Our target is a thioredoxin-dependent peroxiredoxin, a peroxide-reducing enzyme, from Mesoplasma lactucae ATCC 49193. The site is a patch of helices and nearby loops, and an 89-residue minibinder lays its strands across it.

Here is the target: MAKVLTDLNVKELSGTNGLVVFFYPRANAGPCSIEVNVFNHKLPDIQALGYNVVGVSLDDVKTNEEFAKKEGLNYDLVADHDQKVTKKFNDLGAFDIDGKHIPIAERTTYILDKDGNIQVTLKDVQPITAATDVIKAIEGIKK

And here is the starting binder: QPPDELFVFQIEVRGITVTVMLKTLPDNRVIIRTASLEEGDREAEVTLTREQRERMVRYARERRYRDALRVVVERARERGSSEFDFLLQ

Structure prediction before any mutation:
Amino acid sequence: MAKVLTDLNVKELSGTNGLVVFFYPRANAGPCSIEVNVFNHKLPDIQALGYNVVGVSLDDVKTNEEFAKKEGLNYDLVADHDQKVTKKFNDLGAFDIDGKHIPIAERTTYILDKDGNIQVTLKDVQPITAATDVIKAIEGIKK
Amino acid sequence: QPPDELFVFQIEVRGITVTVMLKTLPDNRVIIRTASLEEGDREAEVTLTREQRERMVRYARERRYRDALRVVVERARERGSSEFDFLLQ
């Protein structure tokens, strides 16, 4: 059962080799809903490679809890409403709609080792290939 | 029980790119979700017969995505929904 967290603790979340951290702009948007499902589907494969998965967005706890429940996710989400995690990764972006600046997390995936060092950065992630791109990237890491 | 399956793909409909997800659930239920800049996002749950589910899954595994979609969309139409008719172009 997915938990919604308010902080990213790599030591607690990591698998034996590391942690996949994927950022998504908005819970319940169609592309984000597809992305969380492809990660959920491939979760056993990613875990077999020694990595756990966590998703991060600026949505609040309640929104992300409803999202995780609706989508049946088996991995945790971080509700980064105060933007601290997103800023630490320099992943903060925005939509400019009707003259309003709406902050969002850019759709980027970071593959961390168990110490929290970034091994791979995947920018401009396409939802339908998000999880297979991660698997391919992990398999390319020299240990 | 048959394993849950996830099929994600893109199709072109009258020049518009539509991203599609088909997700099987227990009891022959299928979630269809579409995402498109032009048509927006749509989602529904459709209950198939066992025979319809088997055909839909076989078509999707063979990368016959429009055939898989036709099974789902035609069943939704039988249930009174025209929401996904545009996918059958």

On the target, G30, P31, I34, V38, P127 and I128 offer mostly nonpolar surface, S33, N37 and H41 are polar, and K70 and E71 are charged. All the structures and binding effects we discuss are computed, and experiments would be needed to confirm them. Each step mutates the best design so far, which we call the reference.

We begin with V to A at position 8 and E to D at position 43. The prediction is enhanced binding. On the binder's first strand, the smaller A8 gives up target V38 but still touches I128, while on the fourth, D43 keeps the salt bridge to target K70. Binder L6 also loses target V38, and binder K23 loses its hydrogen bond to the target's E71 backbone. These contacts don't explain the gain, but both mutations enter the reference.

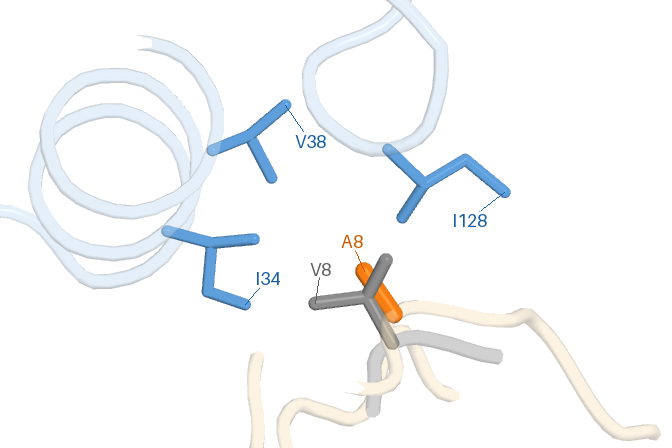
V to A at position 8, with the old side chain in gray, the new one in orange, and target I34, V38 and I128 in blue. These views use one predicted model apiece and draw its polar contacts as dashes; the discussion ignores those that don't recur across predictions.

A to I at position 35 weakens predicted binding. This third-strand residue keeps target G30 and P31 and adds I34, but binder D41 loses its hydrogen bond and packing with target G30. The bulkier side chain may prop the neighboring strand away, so we keep alanine.

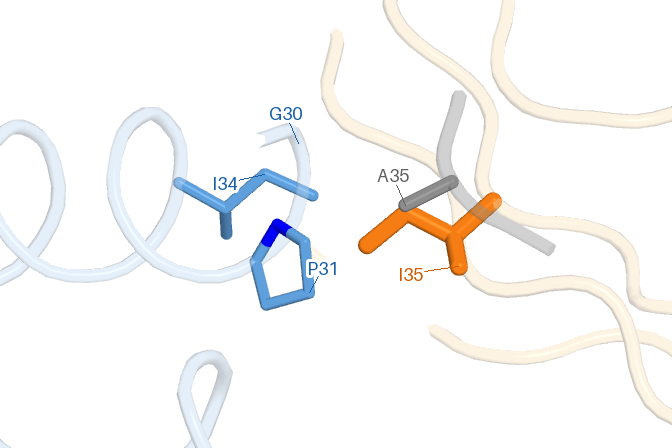
A to I at position 35, beside target G30, P31 and I34.

When D to P at position 41 is modeled, the complex is strongly destabilized. Proline still rests against target G30, but the hydrogen bond to that backbone is gone, and binder A35 leaves target P31. Both the missing bond and proline's poor fit in a strand probably contribute.

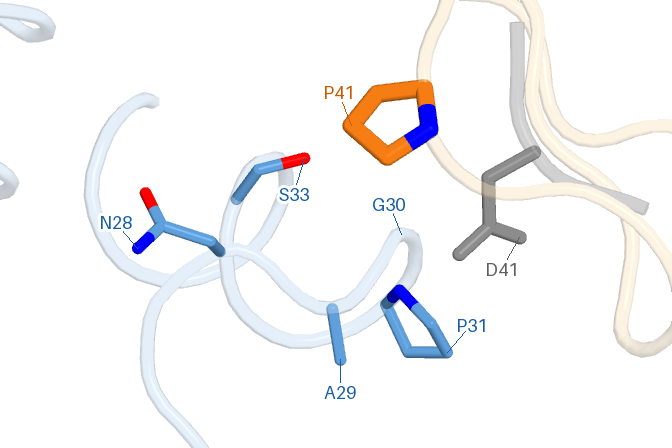
D to P at position 41, with target A29, G30, P31 and S33.

Now take M to I at position 21 with R to I at position 33. The predicted result is much reduced binding. On the second strand, I21 keeps target I34 but loses N37. Binder I33 only grazes the target, where arginine packs against S33 and I34 and forms a salt bridge with E71. Shorter reach and lost charge are both plausible causes.

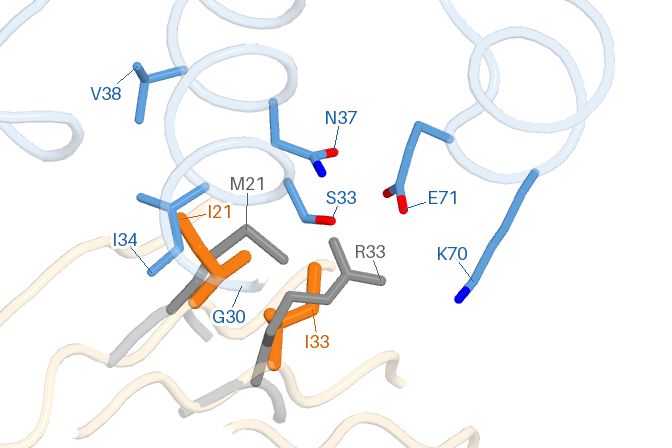
M to I at position 21 and R to I at position 33, facing target S33, I34, N37 and E71.

A to L at position 8, together with R to Q at position 33, is expected to weaken binding greatly. In the reference, these positions touch target I128 and pair with target E71, respectively. The variant has no reliable placement, so crowding by leucine and the loss of a positive charge remain guesses.

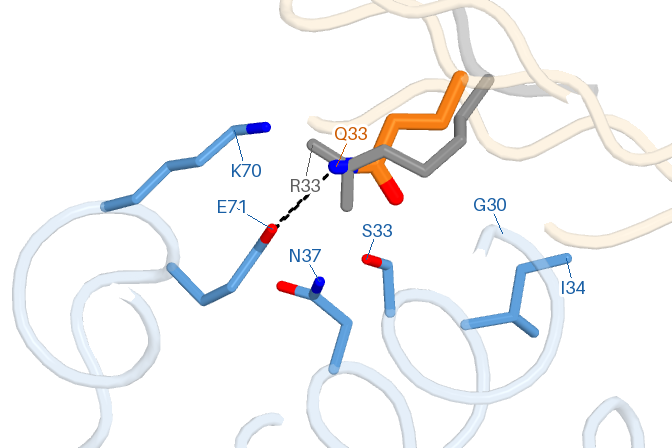
R to Q at position 33, near target S33, I34, K70 and E71.

With L to Q at position 6 and D to L at position 41, the modeled complex is far less stable. Binder L6 normally lies against target N37 and H41, and binder D41 hydrogen-bonds to target G30. The new contacts are uncertain, and either swap between polar and nonpolar character could be responsible.

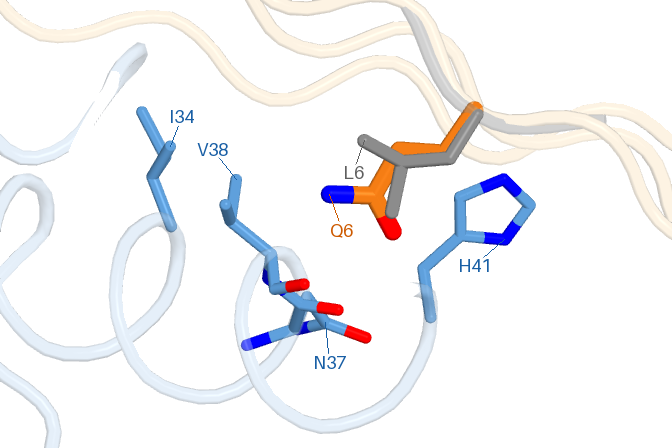
L to Q at position 6, laid onto the reference pose beside target N37, V38 and H41.

Consider K to E at position 23. The prediction is sharply reduced binding. This second-strand lysine donates a hydrogen bond to target N37 and lies near target E71. We get no trustworthy pose with glutamate, but it cannot donate that bond, and its negative charge may be repelled by E71.

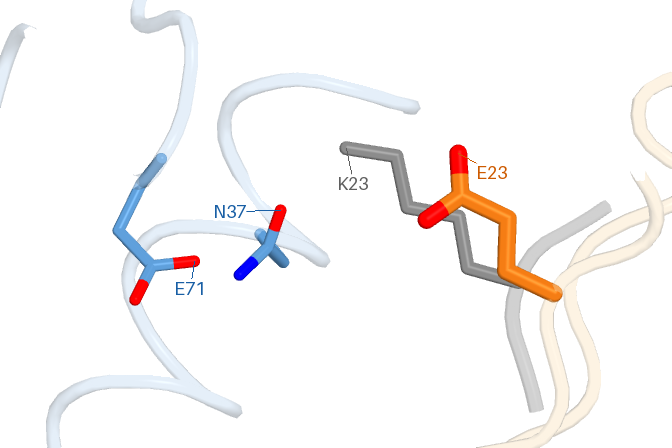
K to E at position 23, with target N37 and E71.

Pairing K to E at position 23 with A to V at position 35 greatly weakens computed binding. Valine adds bulk where alanine meets target G30 and P31, and the binder again has no dependable placement. Since the charge reversal is very damaging alone, we learn only that valine doesn't rescue it.

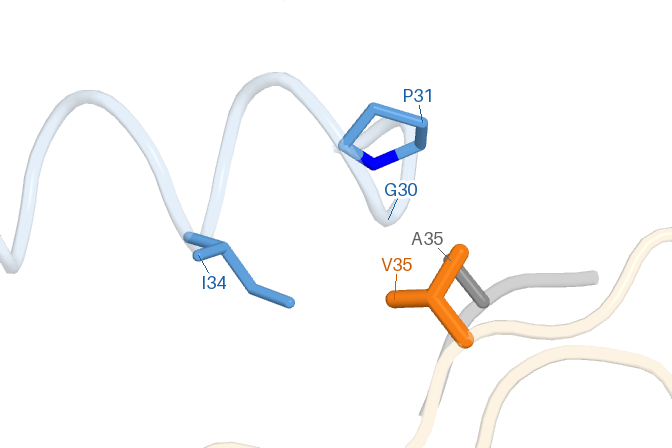
A to V at position 35, next to target G30, P31 and I34.

When we model Q to W at position 10 and M to Y at position 21, the complex is heavily destabilized. In the reference, binder Q10 touches target I128, and binder M21 lies across target I34 and N37. The aromatic rings may not fit, but the geometry is too uncertain to blame either one.

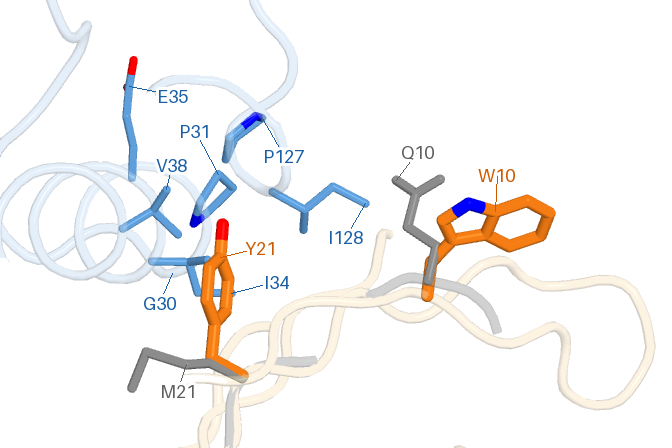
Q to W at position 10 and M to Y at position 21, overlaid on the reference pose near target I34, V38, P127 and I128.

Next is L to G at position 6. Predicted binding falls steeply. No convincing pose emerges, but glycine has no side chain to set against target N37 and H41, and it may also loosen the strand. Because this mutation comes alone, it shows that the leucine matters in the model.

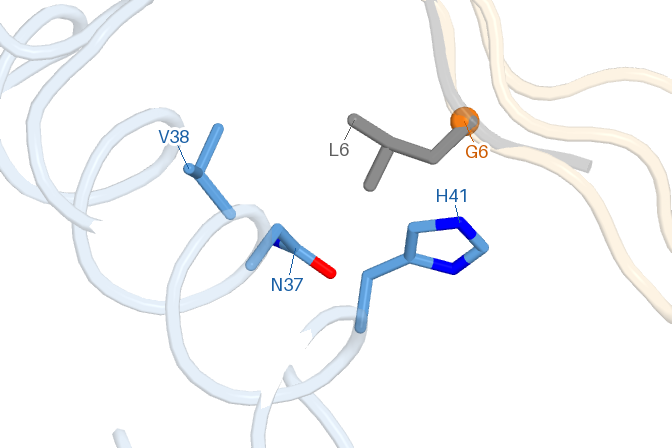
L to G at position 6, placed on the reference pose with target N37, V38 and H41.

V to A at position 20 plus R to S at position 33 is predicted to weaken binding severely. Binder V20 has no steady target contact, and A20 merely brushes target I34 and I128. The serine scarcely reaches target I34 and loses the salt bridge to E71, while binder Q10 slips off target I128. Losing the positive charge is again a suspect, though removing valine might also disturb the binder's fold.

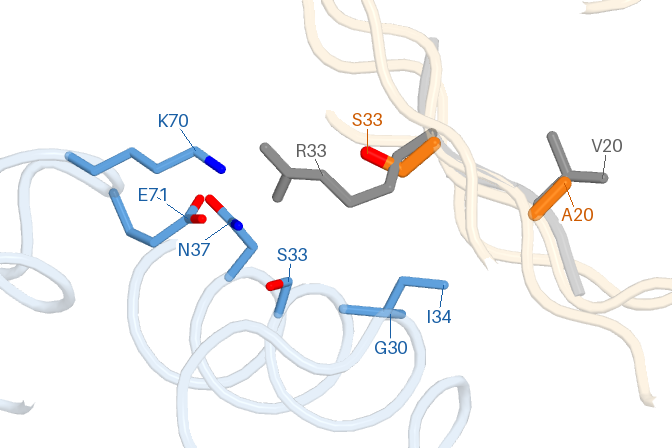
V to A at position 20 and R to S at position 33, with target S33, I34, N37 and E71.

Modeling L to N at position 6 with F to N at position 9 leaves the complex much less stable. We remove the leucine that meets target N37 and H41, along with a phenylalanine that only skims target I128. The new arrangement is unresolved, but asparagine is a poor strand former and probably a poor substitute for nonpolar packing.

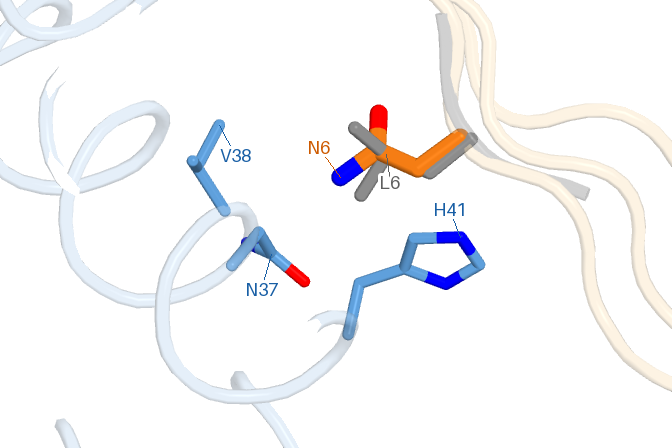
L to N at position 6, superimposed on the reference pose by target N37, V38 and H41.

Now look at M to L at position 21 and D to V at position 41. The computed verdict is far weaker binding. Leucine changes the shape presented to target I34 and N37, and valine's side chain cannot hydrogen-bond to target G30. Either could matter, and we have no reliable pose to inspect.

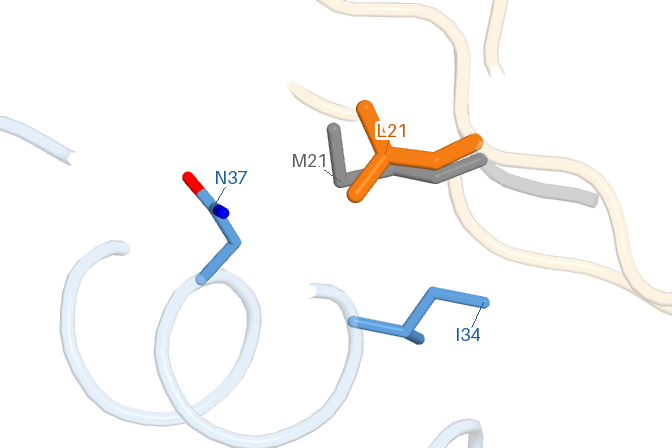
M to L at position 21, alongside target I34 and N37.

T to M at position 19 strengthens predicted binding. From the second strand, threonine touches just target I34, whereas methionine reaches P31, P127 and I128. Its long, flexible, nonpolar side chain seems well suited to spanning the surface between helix and loop. This mutation earns the credit alone, and M19 joins A8 and D43 in the reference.

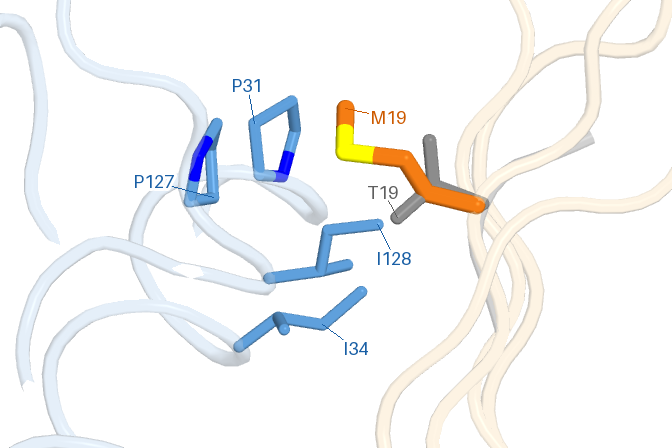
T to M at position 19, among target P31, I34, P127 and I128.

When Q to E at position 10 is modeled, the complex is essentially unaffected. Glutamine now only grazes target I128, and glutamate packs against it. A nonpolar partner has little to offer the added charge, which may be why nothing is gained. We keep Q10.

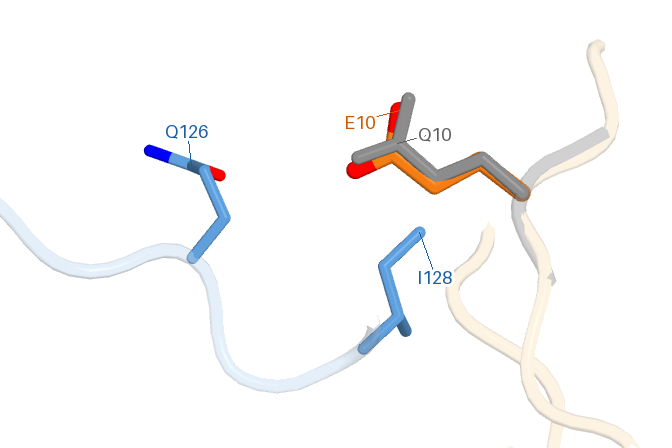
Q to E at position 10, near target Q126 and I128.

We turn to R to K at position 33 with Q to E at position 52. The prediction is improved binding. Lysine keeps the salt bridge to target E71, still close to the like charge of K70, and adds a hydrogen bond to S33 and packing against I34. Binder L6 regains target V38, while binder D43 comes near the negative target E71. Position 52, in the binder's helix, makes no steady target contact either way. The contacts point toward lysine, but we can't separate the mutations, and both go forward.

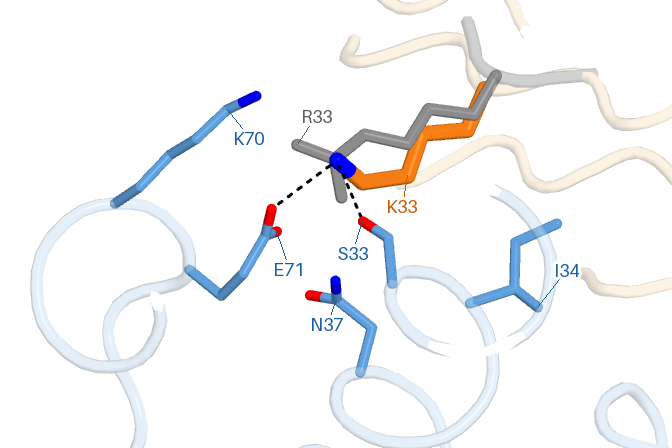
R to K at position 33, facing target S33, I34, K70 and E71.

M to G at position 19 with K to R at position 33 greatly weakens expected binding. Glycine gives up target P31 and P127 and only brushes I34 and I128. Arginine keeps the salt bridge but loses the hydrogen bond to target S33 and the packing on I34. Since earlier references tolerate arginine, the missing methionine is plausibly the larger cost, though this step doesn't isolate it. The reference stands.

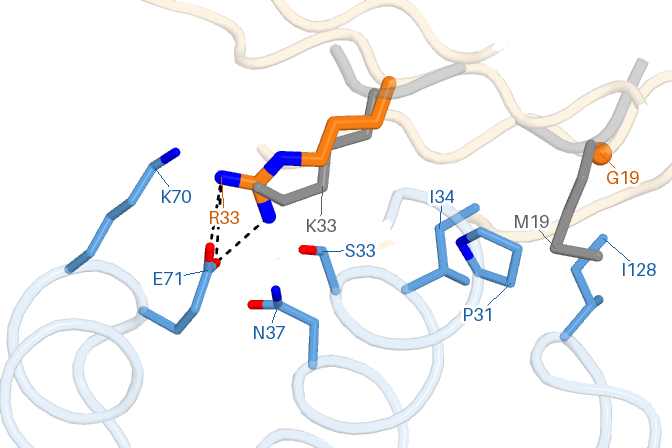
M to G at position 19 and K to R at position 33, with target P31, S33, I34, E71 and I128.

The best design therefore carries A8, M19, K33, D43 and E52. It is predicted to bind far better than the start, and its interface is modeled with confidence.

Here is its sequence: QPPDELFAFQIEVRGITVMVMLKTLPDNRVIIKTASLEEGDRDAEVTLTREERERMVRYARERRYRDALRVVVERARERGSSEFDFLLQ

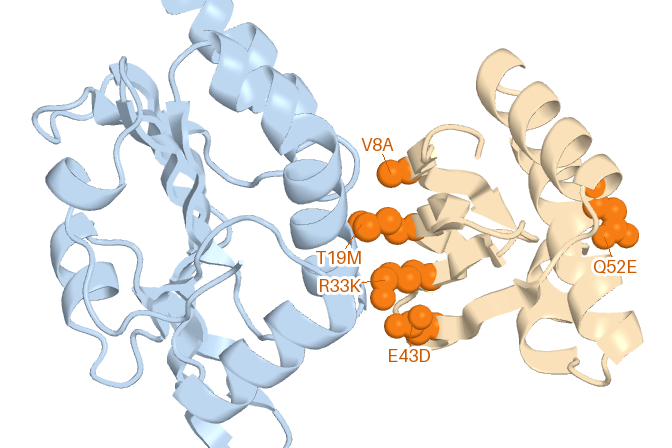
The whole final complex, with the target in pale blue, the binder in pale orange, and side chains that differ from the start as orange spheres.

So what does this target want? The predictions favor nonpolar side chains with reach: binder M19 across target P31, I34, P127 and I128, binder M21 on target I34 and N37, and binder L6 against target N37, V38 and H41. Alanine suffices at binder position 8, by target I128, and at 35, over target G30 and P31.

Around that packing, they favor specific polar partners. Binder K23 hydrogen-bonds to target N37, binder K33 engages target S33 and E71, binder D41 holds the target's G30 backbone, and binder D43 pairs with target K70.

On the binder, single mutations argue against glycine at 6, a negative charge at 23, branched bulk at 35 and proline at 41. Paired mutations warn, less decisively, against neutral residues at 33, polar ones at 6, nonpolar ones at 41, replacing M21 and stripping the side chain from 19.